Nanobody design against a Lactococcus nucleotidyltransferase domain protein

The target, a polymerase beta nucleotidyltransferase domain-containing protein from Lactococcus (possibly one domain of it): MTVLTVGEIKEKIKPIIEKYGLKEVYLFGSYARGEADENSDVDLAFDYESSMIRGILGQIKLKTELESVLSLPVDLLTLDRVYENGRLENRLVKSFERDRVELVAR

The starting binder, a nanobody: QVQLQESGGGLVQPGGSLRLSCAASGRISSNDPMSWFRQAPGKEREFVAVAVSIFNRTFYADSVQGRFTVSRDDAKNTVYLQMNSLKPEDTAVYYCAILLFGTHELEPAYWGQGTQVTVSS

Predicted complex (target, then binder):
């Protein structure tokens, strides 16, 4: 039903970024490319190591809170997960680096 | 206040199946993750699976992916764990646990008493 702009995503998730001390959060995928439609998930990656988030339940809680404030499905990855295989041919890594948008305001 | 009661444990042969249930007394939000953990003798308690009703999300530990299915029935305040292709290493006490959405806590707030699953020839 709703397609958010990058600016709307930044604004809606700001309290969650502050709540969990998220130092790096990136938007990628169709939303970052300006190609999202009503069926698109919001693809987010964050730096697990520098955050307060710990364990799989912490990550699931974060994902759930993001989905709640955005009212959209979220695919949430850690930066480690984006890069975890270390393969230069990993298409996720290439598209992530090409498309990513930093969401943490300074 | 929420109380959790697991059921459905038992003794099965390798390759067998069991379905665990966990009923919650009290109000549970669809945003509150309902999860399963397990603890084998002499080992730390480990995550197994979790279900969140918003967007029908489920997540599994690597060791059970493809063999276990978690589901929930919010009308009954109940979470289920369907365990297929059981192996001896799945032997453990299985615990239901709930993580509260509306807090800063990153650990489950409520735990059940556990139900024993034993996979043996």
């Amino acid at each position: 039903m709703t397609v958010l702009t990058v600016g709307e995503i930044k604004e809606k998730i700001k309290p969650i970024i502050e709540k969990y001390g998220l130092k790096e959060v990136y938007l990628f995928g169709s939303y970052a490319r300006g190609e999202a439609d009503e069926n698109s998930d919001v693809d987010l990656a964050f730096d697990y190591e520098s955050s307060m988030i710990r364990g799989i339940l912490g990550q699931i809680k974060l994902k759930t809170e993001l989905e709640s404030v955005l009212s959209l499905p979220v695919d949430l990855l850690t930066l480690d997960r984006v890069y975890e295989n270390g393969r230069l041919e990993n298409r996720l890594v290439k598209s992530f680096e090409r498309d990513r948008v930093e969401l943490v305001a300074r | 206040q929420v109380q959790l009661q697991e059921s459905g444990g038992g003794l099965v042969q390798p390759g067998g199946s069991l379905r665990l249930s966990c009923a919650a007394s009290g109000r549970i939000s669809s945003n509150d993750p309902m999860s399963w953990f397990r603890q084998a003798p002499g080992k730390e308690r480990e995550f197994v699976a979790v279900a969140v009703s918003i967007f029908n999300r489920t997540f599994y530990a690597d060791s059970v992916q493809g063999r276990f299915t978690v589901s929930r029935d919010d009308a009954k305040n109940t979470v289920y764990l369907q365990m297929n292709s059981l192996k001896p290493e799945d032997t453990a006490v299985y615990y239901c646990a709930i993580l509260l959405f509306g807090t800063h806590e990153l650990e489950p707030a409520y735990w059940g008493q556990g139900t024993q699953v034993t996979v043996s020839s």

The site was largely helical. On the target, Ile56, Leu57 and Ile60 formed a hydrophobic patch, followed by the more polar Lys61, Lys63, Thr64, Glu65, Glu67 and Ser68, and then a loop at Ser71, Leu72 and Pro73. The binder's framework residues Phe37 and Phe47 rested on the patch, its CDR2 reached from target Ile60 to that loop, and its CDR3 lay around target Lys61 and Lys19.

All structures and binding outcomes here were computed, and none came from an assay. Numbering is sequential along each chain and follows no antibody scheme. Every change was made in the binder, on the best design so far, called the incumbent.

1. Pro108→Val replaced a CDR3 proline that lay against target Leu57. The mutant was predicted to bind more loosely than the incumbent and was dropped. It could not be placed reliably on the target, so its contacts were unknown. Valine is also hydrophobic, which suggested that the proline ring mattered for its shape or its restraint on the backbone.

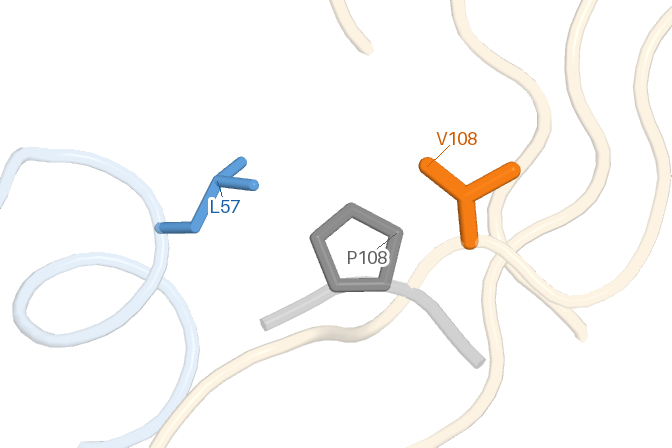
Pro108→Val beside target Leu57, with the old side chain gray, the new one orange and the target's residues blue. Dashes in these pictures mark polar contacts in a single prediction; the discussion ignores those that don't recur across predictions.

2. Val52→Ala/Phe55→Tyr/Phe59→Ile altered CDR2. Val52 had grazed target Ile60 and Thr64, Phe55 had nestled against target Glu67, Ser71, Leu72 and Pro73, and Phe59 had covered target Ile60 and Lys63. The computed verdict on binding was unfavorable. No dependable complex emerged. Two smaller side chains and an added hydroxyl may have loosened the packing, but no single change could be blamed.

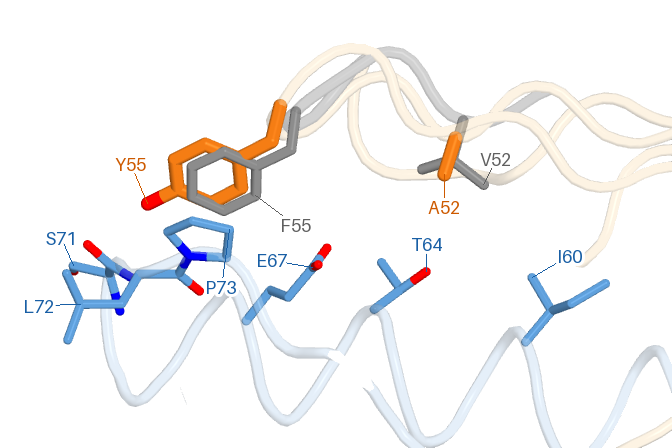
Phe55→Tyr and Val52→Ala with target Ile60, Thr64, Glu67 and Ser71 to Pro73.

3. Val50→Trp enlarged a CDR2 residue that touched target Ile60. With this change, the binder was expected to bind far worse. Its position on the target was uncertain, but a plausible reading was that an indole did not fit the space that had held a valine.

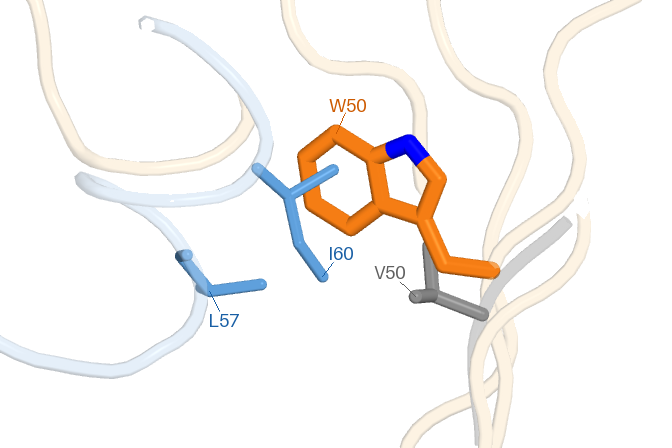
Val50→Trp beside target Leu57 and Ile60.

4. Phe55→Glu put a carboxylate in place of the ring that met target Glu67 and the Ser71 to Pro73 loop. The model expected binding to fall sharply, and it offered no trustworthy arrangement of the pair. The change probably both removed nonpolar packing and brought a negative charge close to target Glu67.

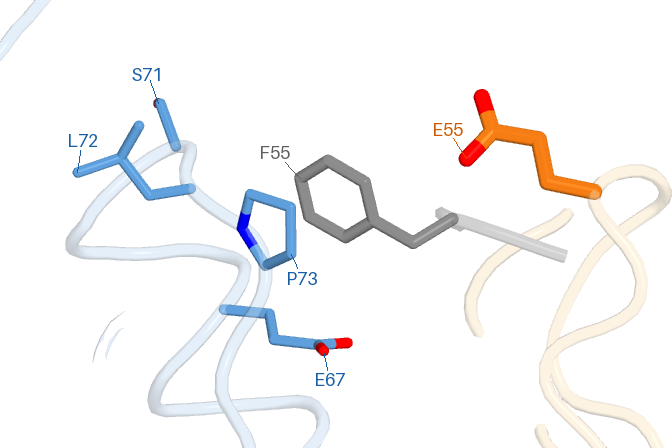
Phe55→Glu, laid onto the earlier design's pose, with target Glu67 and Ser71 to Pro73.

5. Phe55→Trp/Glu105→Leu/Leu106→Val changed the same ring and two CDR3 residues. Glu105 had made a backbone hydrogen bond to target Lys61, and Leu106 had touched target Ile53 and Gly58. Predicted binding was much looser than the incumbent's. Without a credible structure the cause stayed open, though excess bulk at 55 and shorter reach at 106 were candidates.

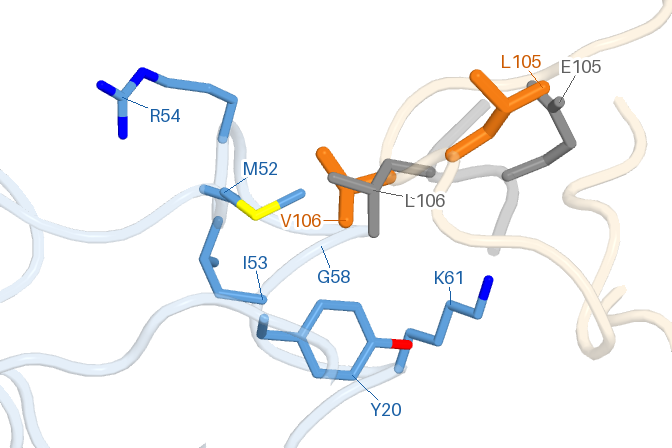
Leu106→Val and Glu105→Leu with target Tyr20, Ile53, Gly58 and Lys61.

6. Phe55→Ile exchanged the ring at target Glu67 and the adjoining loop for a branched aliphatic group. The predicted verdict was unfavorable, and the new contacts could not be established. The loss was milder than with glutamate, suggesting that hydrophobicity helped here but could not replace the ring's size and flat shape.

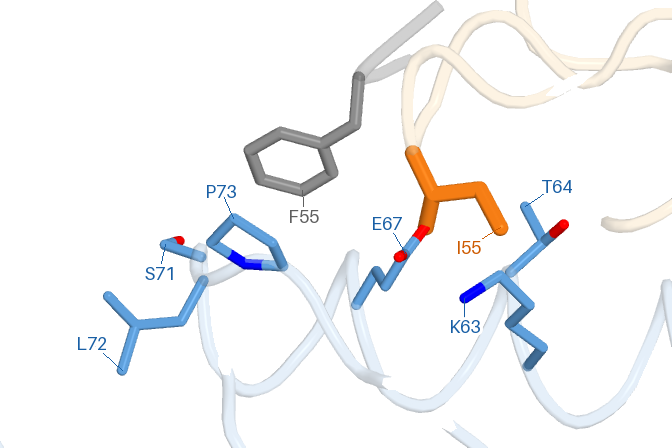
Phe55→Ile, laid onto the earlier design's pose, with target Lys63, Thr64, Glu67 and Ser71 to Pro73.

7. Pro33→Met changed a CDR1 residue that had no lasting contact with the target. With this change, the binder was predicted to bind better, and the mutant became the incumbent. Met33 reached target Ile60 and Lys61. Elsewhere, binder Ile54 gained contact with target Thr64, while binder Thr103 lost a hydrogen bond to target Lys61 but kept its backbone bond. The long, flexible methionine probably filled unused space beside the hydrophobic patch.

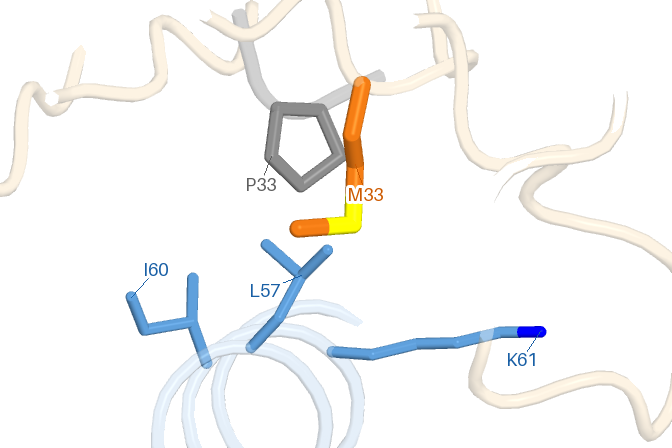
Pro33→Met with target Leu57, Ile60 and Lys61.

8. Ile54→Leu/Phe55→His/Arg57→Tyr reworked CDR2. Ile54 had touched target Thr64, Glu67 and Ser68, and Phe55 target Glu67, Leu72 and Pro73. Arg57 had formed a salt bridge with target Glu67 while lying against the like-charged Lys63. The model expected binding to fall steeply. Leu54 and His55 both lost their hold, and Tyr57 lay on target Ile60 and Lys63 with no salt bridge. Binder Met33 and Phe59 picked up target Leu57 and Ile56, respectively, suggesting a shift toward the patch as this end of CDR2 let go.

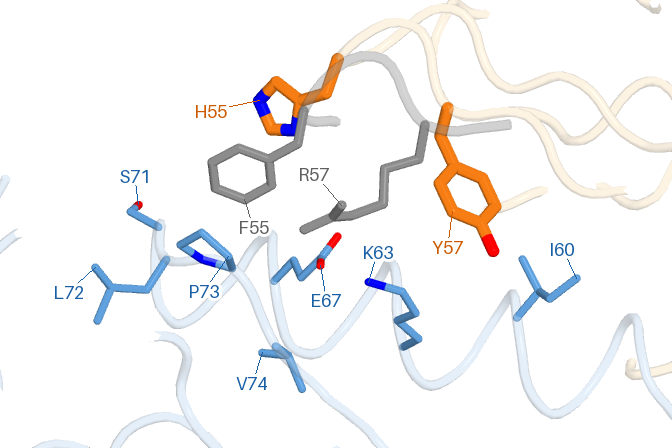
Arg57→Tyr and Phe55→His with target Ile60, Lys63, Glu67 and Ser71 to Val74.

9. Phe55→Val/Phe59→Leu/Leu100→Phe removed two rings and added one. Phe55 had met target Glu67, Leu72 and Pro73, Phe59 had met target Ile60 and Lys63, and Leu100 had a backbone hydrogen bond to target Lys61. The mutant was modelled as far looser than the incumbent, with no settled binding position. Lost aromatic packing in CDR2 was a plausible cause, although it was not isolated.

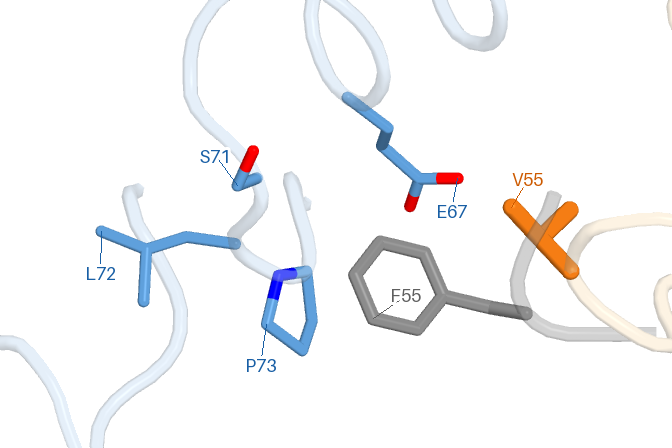
Phe55→Val, laid onto the earlier design's pose, with target Glu67 and Ser71 to Pro73.

10. Phe55→Tyr/Arg57→Tyr/Leu100→Phe/Thr103→Tyr placed aromatic residues in two loops. Phe55 and Arg57 had both contacted target Glu67, while Leu100 and Thr103 had backbone hydrogen bonds to target Lys61, and Thr103 also to Lys19. The computed verdict was strongly unfavorable. The complex was too uncertain to read, but tyrosine could not keep arginine's salt bridge, and the added rings may have crowded CDR3.

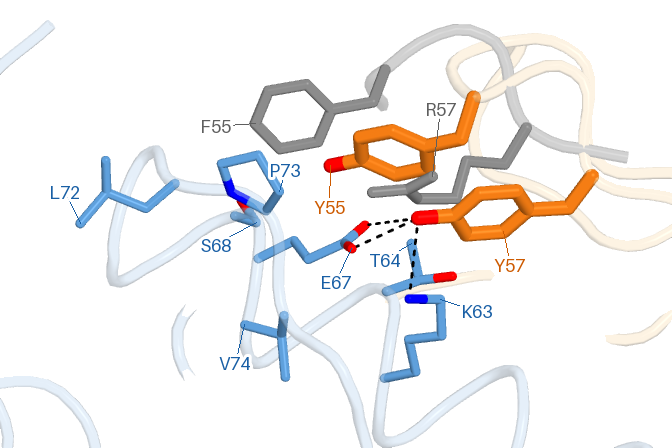
Arg57→Tyr and Phe55→Tyr with target Lys63, Glu67, Leu72 and Pro73.

11. Val50→Pro/Leu100→Val/Phe101→Trp/Leu106→Arg spanned CDR2 and CDR3. On the target, Val50 had touched Leu57 and Ile60, Leu100 had bonded to Lys61, Phe101 had covered Thr64 and Glu65, and Leu106 had met Tyr20 and Ile53. So altered, the binder was expected to bind far worse. No reliable contacts were available to explain this, though a proline at 50 could have disturbed the binder's own strand.

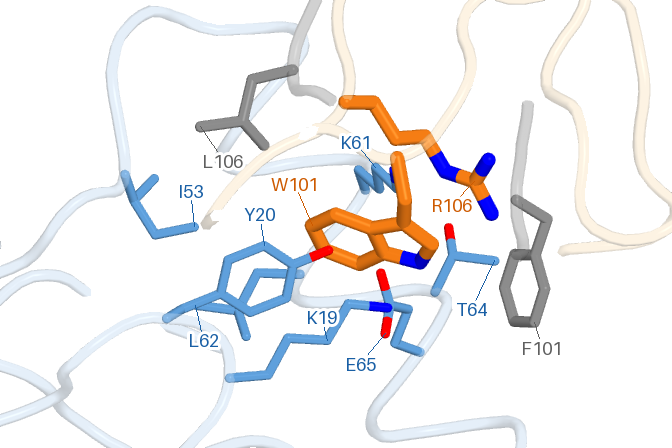
Leu106→Arg and Phe101→Trp, laid onto the earlier design's pose, with target Tyr20, Ile53, Lys61, Thr64 and Glu65.

12. Val52→Thr/Phe101→Leu/Gly102→Glu/Leu106→Gln also spanned both loops. Val52 had only brushed target Thr64, Phe101 had covered target Thr64 and Glu65, Gly102 had no regular partner, and Leu106 had met target Tyr20 and Ile53. The model expected binding to rise, and all four changes were carried forward. Thr52 settled against target Thr64, Leu101 kept the former ring's partners, and Leu101 and Glu102 made backbone hydrogen bonds to target Lys19. Gln106 touched target Tyr20, Ile53 and Gly58 and hydrogen bonded to the backbone of target Met52 and Arg54. Together, these gains probably outweighed the contact that binder Val50 and Leu99 lost with target Leu57.

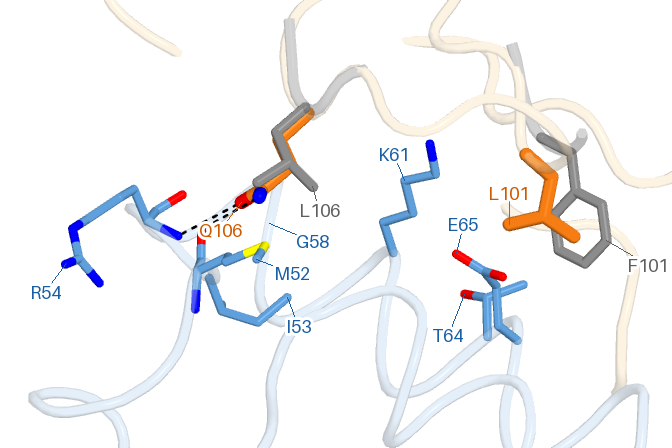
Leu106→Gln and Phe101→Leu with target Met52 to Arg54, Gly58, Thr64 and Glu65.

13. His104→Tyr swapped the CDR3 ring that lay against target Lys19. Predicted binding was on par with the incumbent's, and the change was not kept. Tyr104 rested on the same lysine, so either ring apparently served.

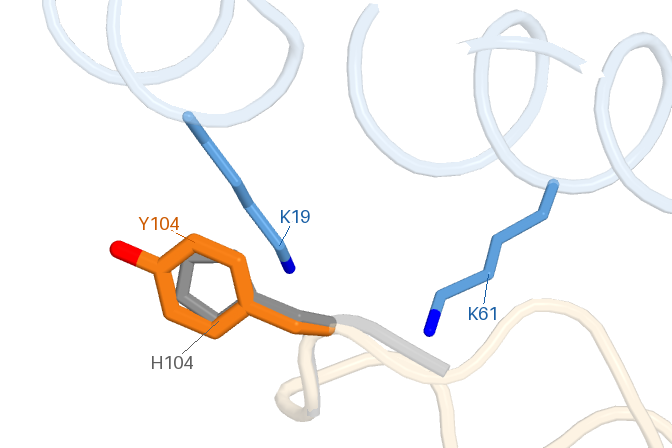
His104→Tyr with target Lys19 and Lys61.

14. Ser29→Pro changed a CDR1 residue with no persistent target contact. The computed verdict was neutral, and serine stayed. Pro29 did not engage the target either, and any stiffening of the loop seemed to matter little.

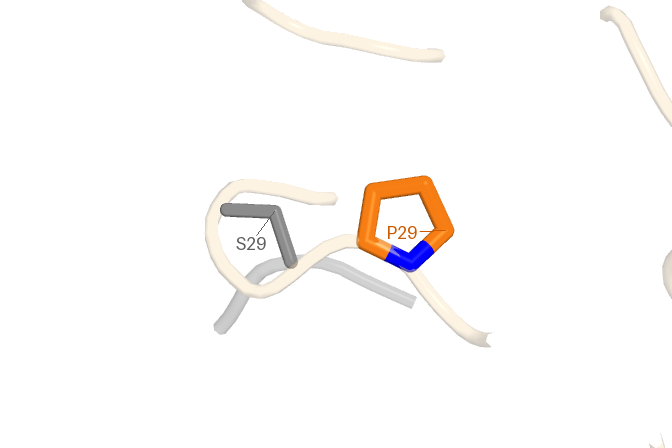
Ser29→Pro, with no target residue close enough to be drawn.

15. Arg57→Glu reversed the charge of the residue that paired with target Glu67 and lay against target Lys63. With this change, the binder was predicted to bind about equally well, and arginine stayed. Glu57 formed a salt bridge with target Lys63 but now sat near the like-charged Glu67. One attraction and one repulsion had apparently been traded for their opposites.

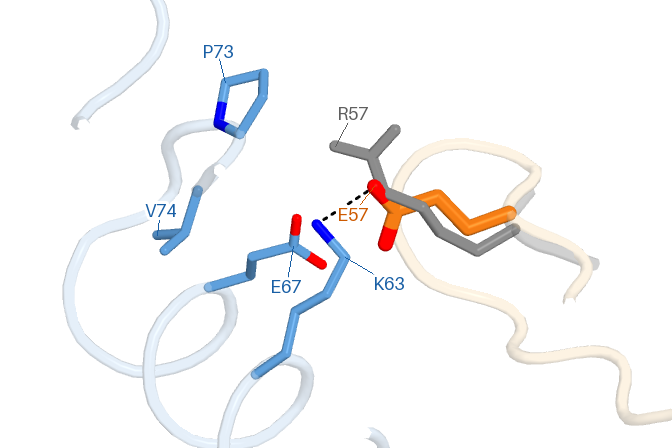
Arg57→Glu with target Lys63, Glu67, Pro73 and Val74.

16. Phe55→Gly removed the side chain that met target Glu67, Ser71, Leu72 and Pro73. The model expected binding to fall greatly. Gly55 held nothing, and binder Ile54 and Arg57 lost packing on target Glu67 and Lys63, respectively, although binder Leu101 gained contact with target Lys61. The ring seemed both to grip the target and to steady its CDR2 neighbors.

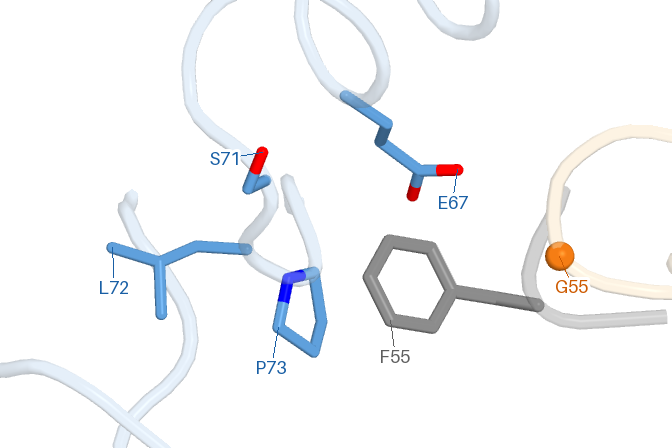
Phe55→Gly with target Glu67 and Ser71 to Pro73.

17. Val50→His/Phe55→Val/Thr103→Gly/Pro108→Leu ranged across the interface. On the target, Val50 had touched Ile60, Phe55 had met Glu67 and the adjoining loop, Thr103 had backbone bonds to Lys19 and Lys61, and Pro108 had just reached Leu57. The mutant was predicted to be far looser than the incumbent and could not be positioned with confidence. Other single changes at 50, 55 and 108 had each been unfavorable, so several losses may have added up.

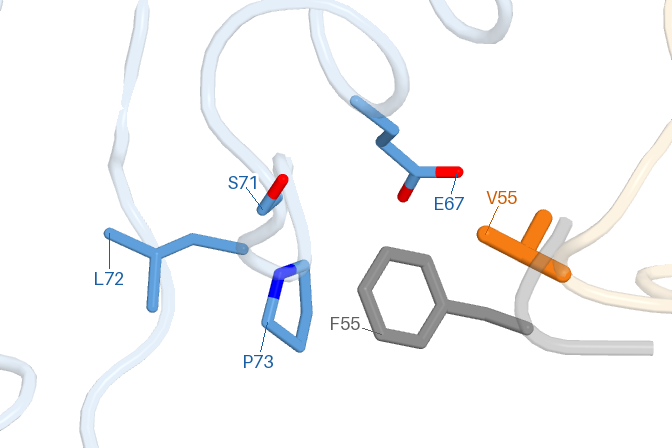
Phe55→Val, laid onto the earlier design's pose, beside target Glu67, Ser71, Leu72 and Pro73.

18. Phe55→Ile/Leu100→Tyr/Leu101→Asn/Gln106→Asn changed the ring beside target Pro73 and three CDR3 residues. Leu100 had bonded to target Lys61, Leu101 had bonded to target Lys19 and covered Thr64 and Glu65, and Gln106 had bonded to target Met52 and Arg54. The predicted verdict was strongly unfavorable. Those hydrogen bonds survived, but Ile55 disengaged, Asn101 lost the leucine's packing, and binder Ile54, Arg57 and His104 also shed contacts. The retained bonds and some new contact with target Leu57 and Ile60 apparently could not make up for this.

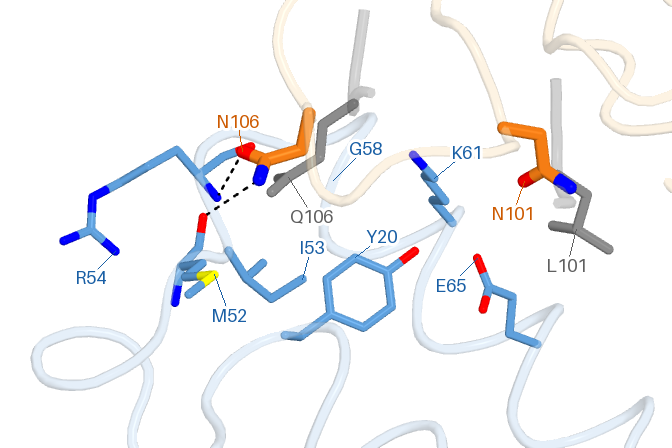
Gln106→Asn and Leu101→Asn with target Tyr20, Met52 to Arg54, Lys61 and Glu65.

19. Leu99→Ile/Thr103→Ser/His104→Tyr altered CDR3. Leu99 had touched target Lys61, Thr103 had backbone bonds to target Lys19 and Lys61, and His104 had rested on target Lys19. The model expected binding to rise, and the mutant became the incumbent. Ile99 added contact with target Leu57, while Ser103 and Tyr104 kept their predecessors' partners. Binder Leu101 gained a backbone bond to target Lys61 as binder Leu100 and Glu105 lost theirs. Since His104→Tyr alone had been neutral, the gain probably involved one or both of the other changes, perhaps through better packing and a small adjustment of the loop.

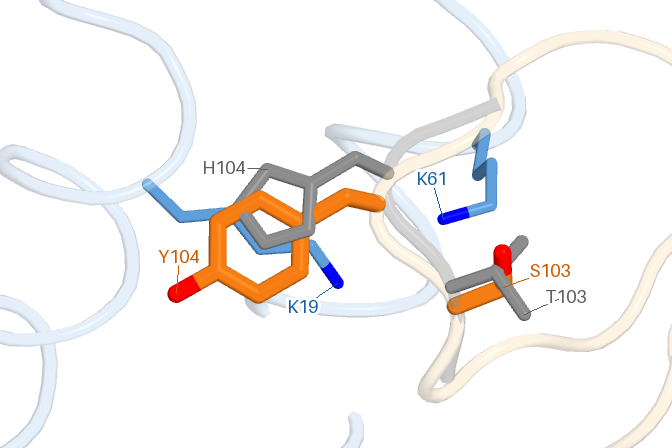
Thr103→Ser and His104→Tyr with target Lys19 and Lys61.

The best design was mutant 19, predicted to bind far better than the start, with a confidently modelled interface. It carried Pro33→Met/Val52→Thr/Leu99→Ile/Phe101→Leu/Gly102→Glu/Thr103→Ser/His104→Tyr/Leu106→Gln.

Its sequence: QVQLQESGGGLVQPGGSLRLSCAASGRISSNDMMSWFRQAPGKEREFVAVATSIFNRTFYADSVQGRFTVSRDDAKNTVYLQMNSLKPEDTAVYYCAIILLESYEQEPAYWGQGTQVTVSS

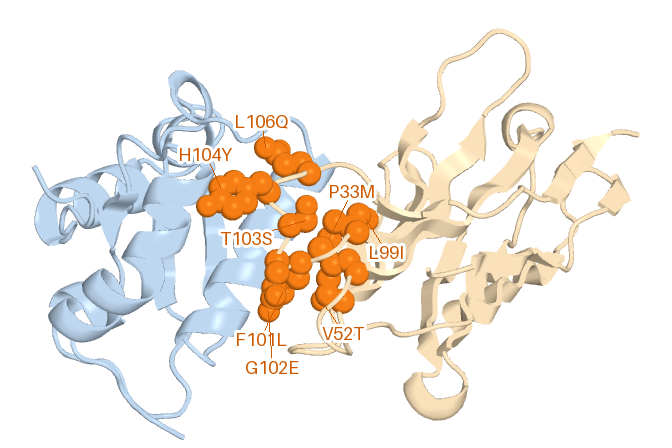
The whole final complex, with the target pale blue, the binder pale orange and the side chains that differ from the start as orange spheres.

The predictions favored a binder that covered target Ile56, Leu57 and Ile60 with nonpolar side chains, supplied here by Met33, Phe37, Phe47, Val50, Phe59 and Ile99. Of the retained changes, only methionine at 33 was shown to improve predicted binding by itself. At the other end of the site, they favored phenylalanine at binder position 55, against target Glu67 and the Ser71 to Pro73 loop. Binder position 57, between target Lys63 and Glu67, accepted either charge.

In CDR3, the favored design offered backbone hydrogen bonds from positions 101 to 103 to target Lys19 and Lys61, a leucine at 101 over target Thr64 and Glu65, and a ring at 104 against target Lys19. A glutamine at 106 both packed and bonded to the target's backbone, though it, like threonine at 52 in CDR2, was favored only as part of a group.

The predictions argued most consistently against replacing binder Phe55. Glutamate, glycine and isoleucine each lowered predicted binding alone, and every combination that changed this residue also lost ground. They likewise disfavored the bulk of tryptophan at binder position 50 and valine in place of proline at 108.